# Reading a nanobody interface with a phage glutaredoxin

The starting design is a 121-residue nanobody that sits across a patch of helix and loops on a phage glutaredoxin protein.

Target: MNETKYLLFGSPTCMPCKNLKGILPVMNFEFEYKDVFENPELAAEHMVMSTPTMVKFVNGEKVATKVGQGEIMKFVDEEQNK

Starting design: QVQLVESGGGLVQAGGSLRLSCAASGYTSNIFIAGWFRQAPGKEREGVAAMVIRTGTALYADSVKGRFTISRDKGKNTVYLQMDSLKPEDTATYYCAALTPITSTSPQSHWGQGTQVTVSS

Predicted structure:
């Protein structure tokens, strides 16, 4: 069974990040939220240079990175339709 | 405003080395992550290396680990990318980027204009 994990990198003052944090649970999309100010090493490890940024992992390997609310919403929709 | 200016790109044969510099000016005291990205024609821009400025922690893409080194000169607001054992697949425009916490609402990213690195076989 493959282990799939999603990280959403954001910040407290980022309105698109707040929008995603509110919308994604209503869509039953599970993710971990990572504040870039509290997790700078993790953000740097994944080359996160803007928020929101979503990173997908399969079995611990990074397989996708999506930047911005619009691209993240498109990605989540695609993920939930397969 | 934060301005980033890259330099040090050029043409080099495979196996060679180049050192890129990224000079930051303006409101630079709030930069907390700086990094290098690259984009080859027809490909998406990809992260190469990043540094957490407060701690100096360096992180690398798997494709460049052991060959590239990010470093900084704290006193001069300059971040470097030492590129060794260069391969033709390293050919790209290289961009410096920095992340700042702008006053009240969100982090802001800043990008340089890019410097070309061409590695001939």
């Amino acid at each position: 069974m493959n282990e799939t994990k999603y990280l959403l990198f954001g910040s407290p003052t980022c309105m698109p990040c707040k929008n995603l944090k509110g919308i994604l649970p209503v869509m039953n999309f599970e993710f971990e939220y990572k504040d870039v100010f509290e997790n700078p090493e993790l953000a740097a490890e994944h080359m996160v240079m803007s928020t929101p940024t979503m990173v997908k992992f399969v079995n611990g390997e990074k397989v996708a990175t999506k930047v911005g609310q619009g691209e993240i919403m498109k990605f989540v929709d695609e993920e939930q339709n397969k | 405003q934060v301005q980033l200016v890259e330099s040090g790109g050029g043409l080099v044969q495979a196996g060679g080395s180049l050192r890129l510099s990224c000079a930051a000016s303006g409101y630079t005291s709030n930069i907390f992550i700086a990094g290098w990205f690259r984009q080859a024609p027809g490909k998406e821009r990809e992260g190469v290396a990043a540094m957490v400025i407060r701690t100096g922690t360096a992180l690398y893409a798997d494709s460049v680990k052991g060959r590239f080194t990010i470093s900084r000169d704290k006193g001069k607001n300059t971040v470097y990318l030492q590129m060794d054992s260069l391969k033709p697949e390293d050919t790209a425009t290289y961009y410096c980027a920095a992340l700042t916490p702008i006053t009240s609402t969100s982090p802001q990213s800043h990008w340089g204009q890019g410097t070309q690195v061409t590695v001939s076989s």

Residues are numbered sequentially along each chain, not by an antibody scheme. All structures and binding effects here are computed, and none has been measured.

The binder's I33, F37, A97 and L99 gather around target M49. Its CDR2 loop lies along the target helix at P40, E41, A44 and E45. Binder F32, P101 and P107 surround target F37, while binder T105 hydrogen-bonds to target T13.

## Trial 1: F32D, S106T, P107V

Binder F32 and P107 rest against target F37, P107 also meets target S11, and S106 grazes target S11 and T13. What do aspartate, threonine and valine do here?

Prediction: The variant badly underperforms in silico and has no reliable pose. A charge beside the target's aromatic ring is a plausible cause, though no mutation is tested alone.

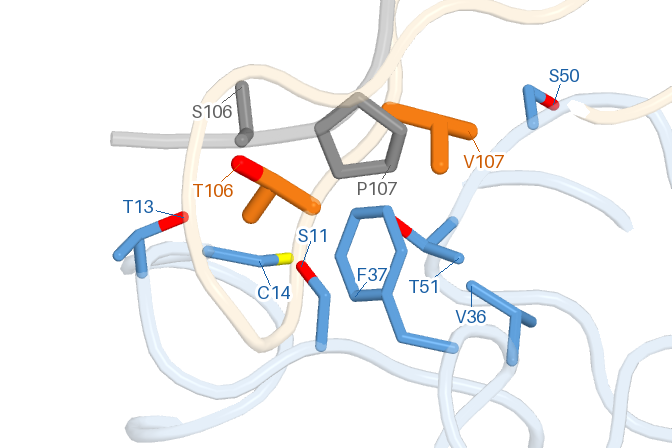
P107V and S106T, overlaid on the earlier pose near target S11, T13 and F37, with old side chains gray, new ones orange and target residues blue. Dashes in these pictures mark polar contacts in a single prediction; the text goes by what most predictions agree on, which may be fewer bonds.

## Trial 2: F32Y, L59G, S109R

Binder F32 contacts target F37, L59 covers target A44 and E45, and S109 brushes target M49 and S50. How do tyrosine, glycine and arginine compare?

Prediction: Modelled binding is essentially unchanged. Y32 keeps the ring contact, G59 nearly loses the helix, and R109 finds no lasting partner. A new contact between binder A50 and target M47 may compensate.

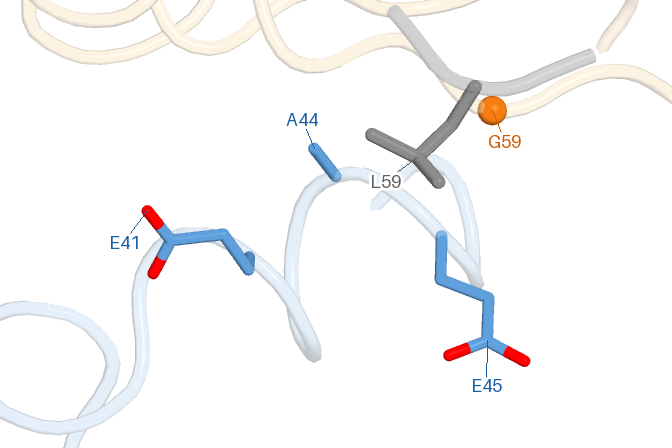
L59G beside target E41, A44 and E45.

## Trial 3: T55R, P101L, P107T

Binder T55 skims target E41, and both prolines lean on target F37. What follows from T55R, P101L and P107T?

Prediction: The set is predicted to impair binding, and placement is uncertain. Arginine could pair with glutamate, but replacing both prolines may loosen CDR3.

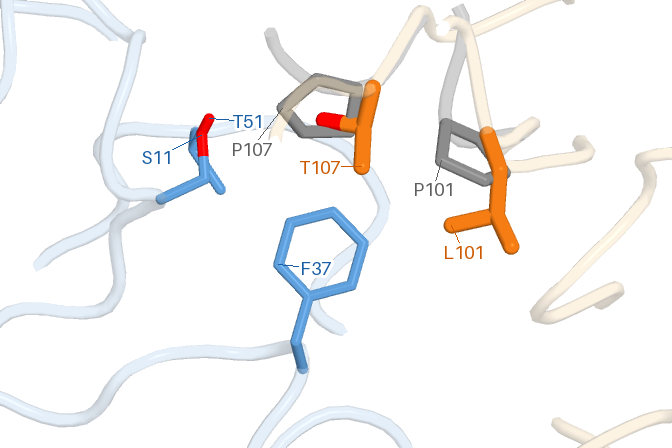
P107T and P101L near target S11, F37 and T51.

## Trial 4: A98N, L99D, S109I

Binder L99 sits against target M49, which A98 and S109 touch lightly. How does that methionine take to asparagine, aspartate and isoleucine?

Prediction: The modelled interface deteriorates sharply, leaving no dependable pose. Losing leucine's fit probably matters, since a carboxylate is costly to bury against methionine.

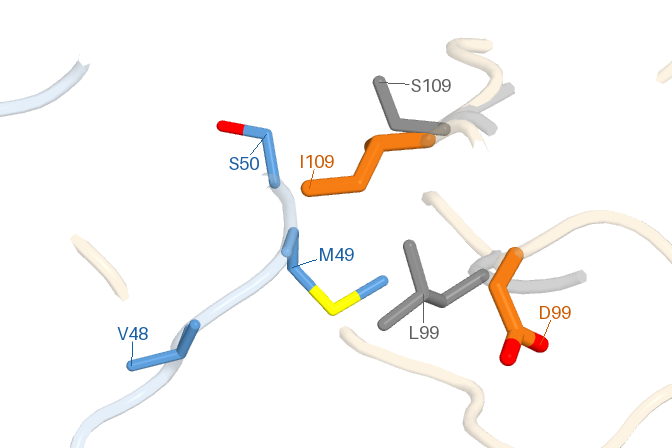
L99D and S109I, overlaid on the earlier pose by target V48, M49 and S50.

## Trial 5: I33L, A97M, L99W

All three binder residues contact target M49, and I33 also reaches target P40 and A44. What happens with leucine, methionine and tryptophan?

Prediction: This combination underperforms heavily in silico, with no trustworthy placement. The cluster stays hydrophobic, so crowding or altered shape is the likely problem.

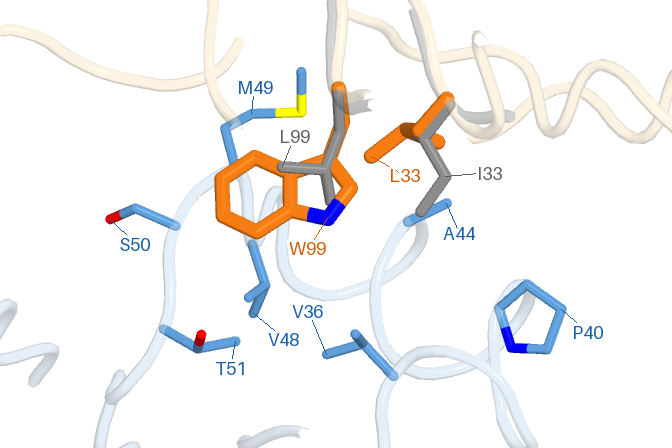
L99W and I33L, overlaid on the earlier pose near target P40, A44 and M49.

## Trial 6: I33V, V52L, L99S

Binder I33 and L99 flank target M49, while V52 meets target P40 and E41. What if the first two shrink and the third grows?

Prediction: These mutations are predicted to impair binding severely, and the pose is unresolved. Smaller side chains may leave gaps around the methionine, suggesting a need for a close fit.

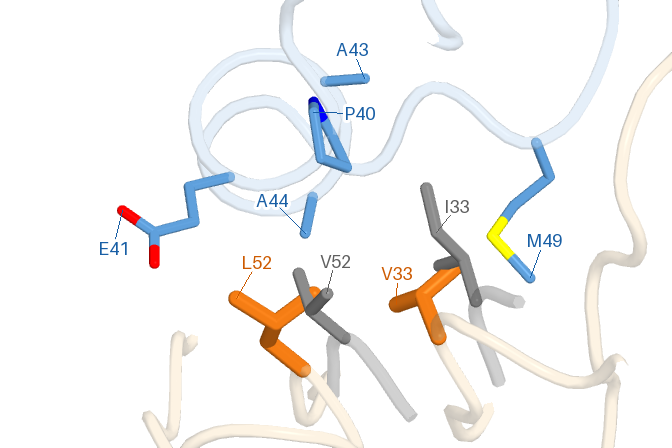
I33V and V52L near target P40, E41, A44 and M49.

## Trial 7: V52W, L59M, S104N

Binder V52 and L59 line the target helix, and S104 has no consistent partner. How do tryptophan, methionine and asparagine fare?

Prediction: The modelled interface deteriorates greatly, and no convincing pose emerges. Both enlargements at binder position 52 accompany losses, hinting at limited room.

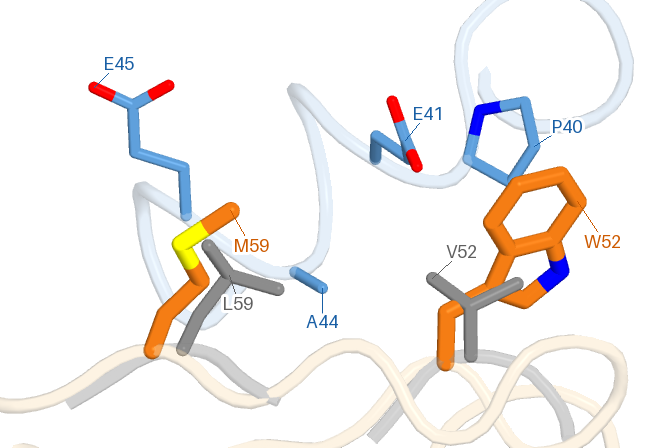
L59M and V52W by target P40, E41, A44 and E45.

## Trial 8: P101R, S104K, P107H

The binder's two prolines contact target F37, while S104 stays clear of the target. What do arginine, lysine and histidine bring?

Prediction: The variant roughly ties the starting design in silico. R101 and H107 retain target F37, K104 grazes it, and H107 hydrogen-bonds to target S11 and T51. Those bonds may merely repay the cost of displacing water.

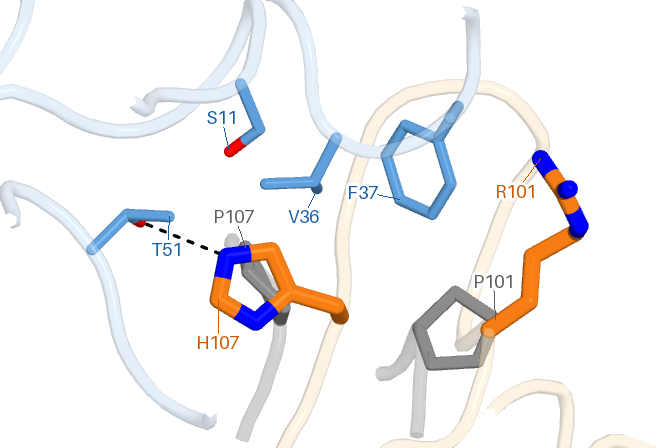
P107H and P101R near target S11, F37 and T51.

## Trial 9: T55S, L59I, P107V

Binder T55 lightly touches target E41, L59 lies on target A44 and E45, and P107 meets target S11 and F37. What comes of serine, isoleucine and valine?

Prediction: This variant outperforms the start in silico and becomes the best design so far. S55 hydrogen-bonds to target E41, I59 keeps the helix contacts, and V107 nestles against target V36 and F37. Binder S109 also settles against target S50.

The hydrogen bond and nonpolar fit could both help. P107V also appeared in trial 1, so that loss probably involved its companions.

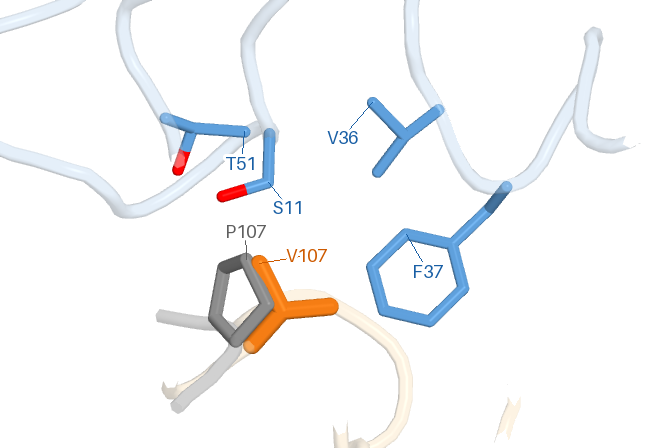
P107V beside target S11, V36, F37 and T51.

## Trial 10: I33V, G35S, S104T

Binder I33 contacts target M49, G35 just reaches it, and S104 now brushes target F37. What is the effect of valine, serine and threonine?

Prediction: Modelled binding falls steeply, with no credible pose. I33V again features in a loss, though serine at position 35 could also crowd the methionine.

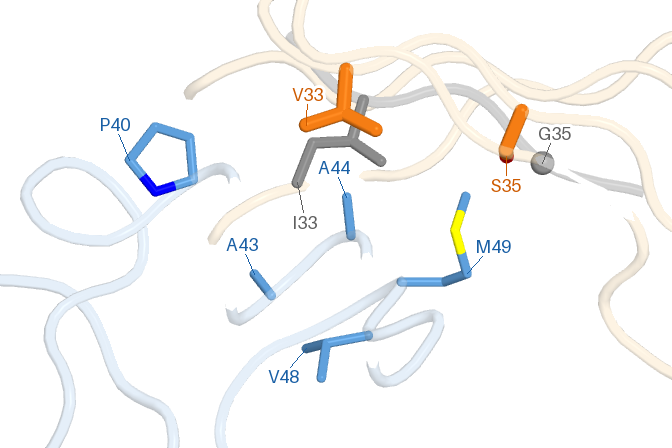
I33V and G35S near target P40, A44 and M49.

## Trial 11: F32N, G35L, L99F

Binder F32 now spans target V36, F37 and P40, while G35 and L99 sit at the edge of target M49. How do asparagine, leucine and phenylalanine suit these spots?

Prediction: The variant underperforms by a wide margin in silico and cannot be placed reliably. N32 likely gives up nonpolar contact, while L35 and F99 may overfill the space around target M49.

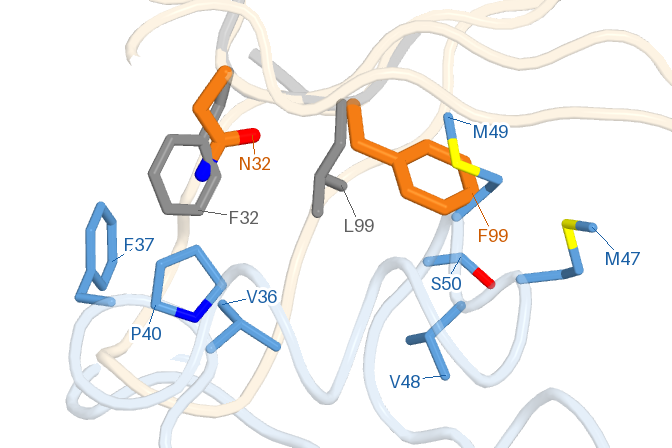
L99F and F32N, overlaid on the earlier pose near target F37 and M49.

## Trial 12: T57N, I59W, S109L

Binder T57 touches target E41, I59 covers target A44 and E45, and S109 meets target S50. What do asparagine, tryptophan and leucine change?

Prediction: Together they are predicted to impair binding, and the pose is doubtful. Tryptophan may be too bulky against the helix, but its role is not isolated.

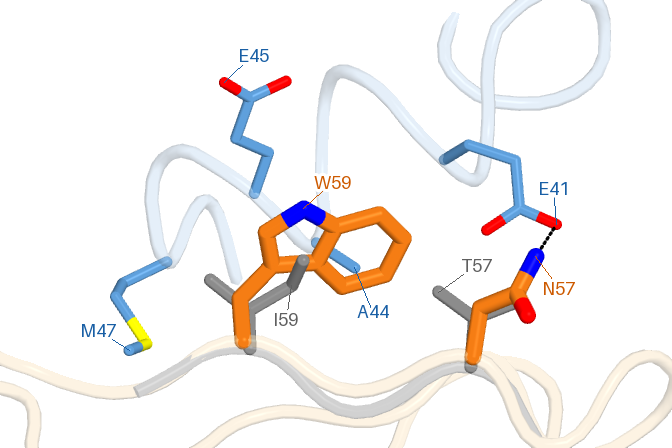
I59W and T57N near target E41, A44 and E45.

## Trial 13: F32H, T105D, V107P

Binder F32 and V107 contact target V36 and F37, and T105 hydrogen-bonds to target T13. Where do histidine, aspartate and a restored proline lead?

Prediction: Computed binding stays about level. H32 keeps target F37, D105 only grazes target P16 and T51, and P107 loses regular contact. Binder I33 gains target A43 and L99 gains target V36, but the contacts do not readily explain the tie.

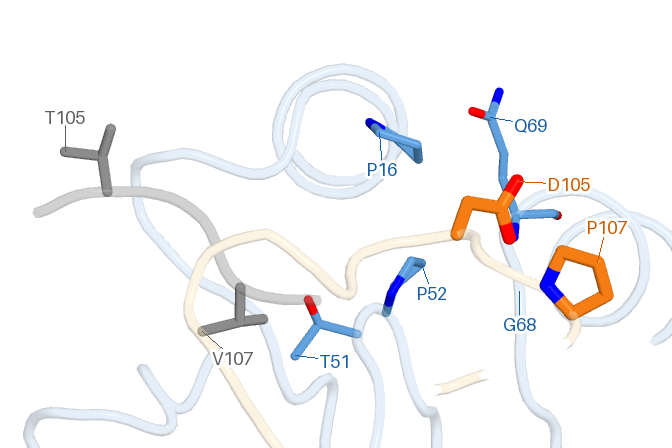
T105D and V107P near target P16 and T51, with the old binder overlaid on the new pose.

## Trial 14: F32M, T100V, T103S

Binder F32 covers target V36, F37 and P40, T100 has no regular partner, and T103 skims target F37. How do methionine, valine and serine perform?

Prediction: The modelled interface improves, making this the best design so far. M32 keeps phenylalanine's partners, while V100 and S103 remain peripheral. Binder S106 gains a hydrogen bond to target T13, and I33 shifts from target P40 to A43. Flexible methionine may let the loops settle, though the credit cannot be divided.

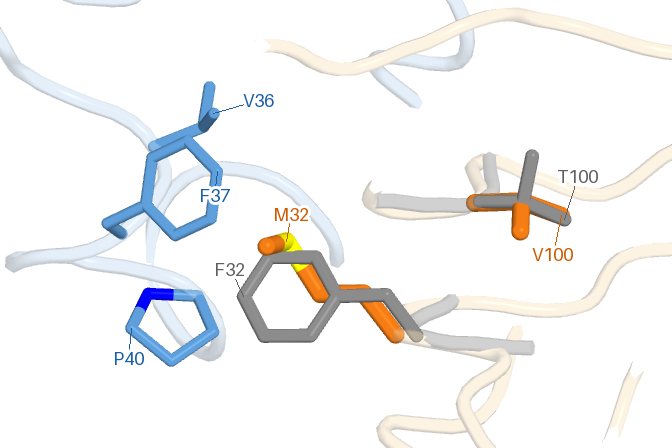
F32M and T100V with target V36, F37 and P40.

## Trial 15: S29D, R54S, V107A

Binder S29 and R54 make no sustained target contact, while V107 rests on target V36 and F37. What results from aspartate, serine and alanine?

Prediction: The set is predicted to impair binding greatly. A107 keeps target F37 but loses V36, and the bond from binder S106 to target T13 disappears. Alanine is probably too short, although the other mutations make the binder more negative, which could matter near an acidic helix.

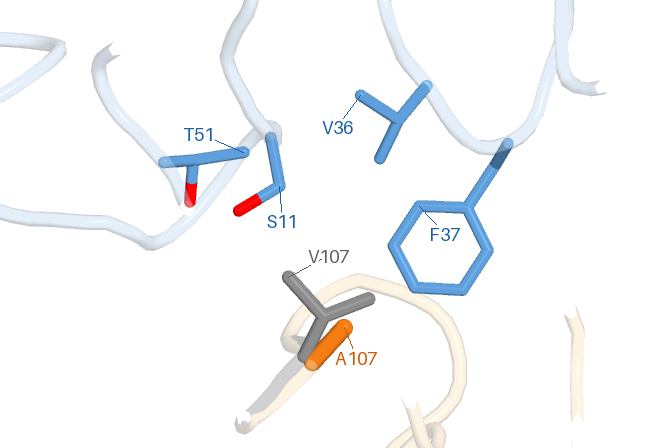
V107A beside target S11, V36, F37 and T51.

## Trial 16: I33Y, S55P, V107A

Binder I33 contacts target A43, A44 and M49, S55 bonds to target E41, and V107 meets target V36 and F37. How do tyrosine, proline and alanine compare?

Prediction: The modelled interface deteriorates drastically, with no settled pose. Tyrosine may crowd the methionine, proline lacks serine's hydroxyl, and alanine again offers less surface.

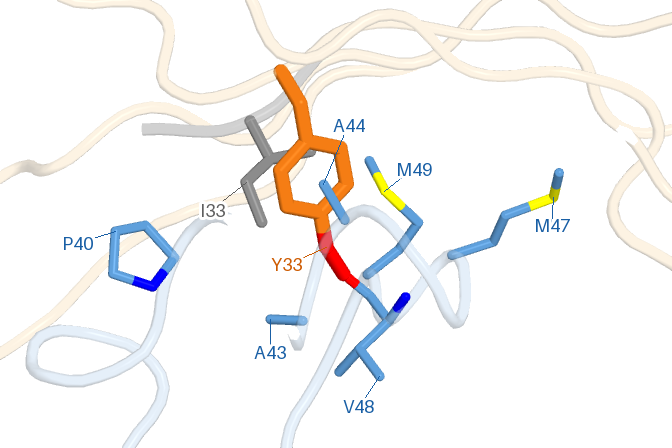
I33Y near target A43, A44 and M49.

## Trial 17: A58T, P101A, Q108S

Binder P101 leans on target F37, while A58 and Q108 have no stable target partners. What happens with A58T, P101A and Q108S?

Prediction: The variant outperforms the best design so far in silico and replaces it. A101 keeps target F37, and T58 and S108 still lack partners. Binder S109 gains a hydrogen bond to the backbone of target M49, while M32 loses target V36 and S106 loses its bond to target T13. CDR3 may seat differently, but these trades leave the gain partly unexplained.

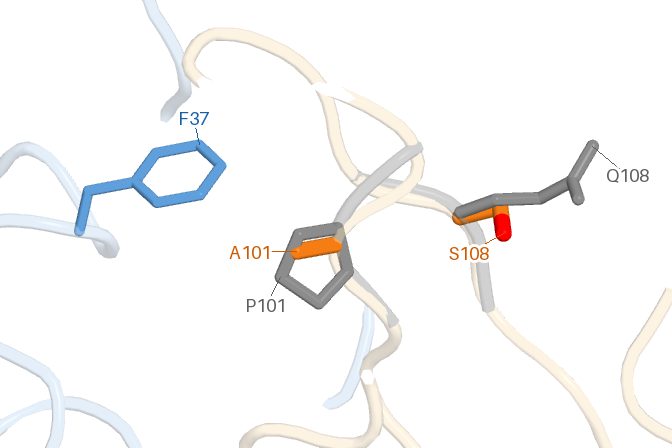
P101A and Q108S with target F37.

## The final design

The overall best carries the mutations from trials 9, 14 and 17. It far outperforms the start in silico, with a confidently modelled interface.

Final design: QVQLVESGGGLVQAGGSLRLSCAASGYTSNIMIAGWFRQAPGKEREGVAAMVIRSGTTIYADSVKGRFTISRDKGKNTVYLQMDSLKPEDTATYYCAALVAISSTSVSSHWGQGTQVTVSS

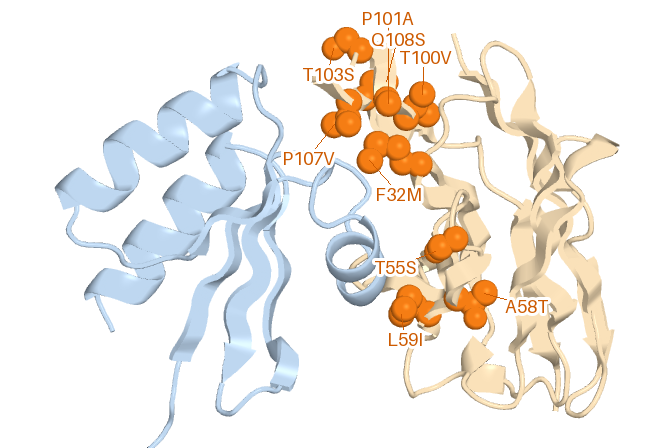
The whole final complex, target pale blue and binder pale orange, with side chains that differ from the start as orange spheres.

## What this target wants

Around target M49, the predictions favor keeping the binder's snug hydrophobic cluster of I33, F37, A97 and L99. Every variant altering position 33 or 99 suffers a large predicted loss, though always with other mutations present.

At target V36 and F37, they favor nonpolar contact from binder M32, A101 and V107. Rings appear tolerated at position 32, whereas aspartate or asparagine there, and alanine at 107, accompany large losses.

Along the target helix, they favor compact V52, T57 and I59 on the binder, with the S55 hydroxyl bonding to target E41. Small polar residues suit the loop edges too: binder T105 bonds to target T13, though it seems replaceable, and S109 bonds to the backbone of target M49.

The predictions argue against burying charge near target M49, crowding or hollowing out the cluster around it, and putting tryptophan against the helix.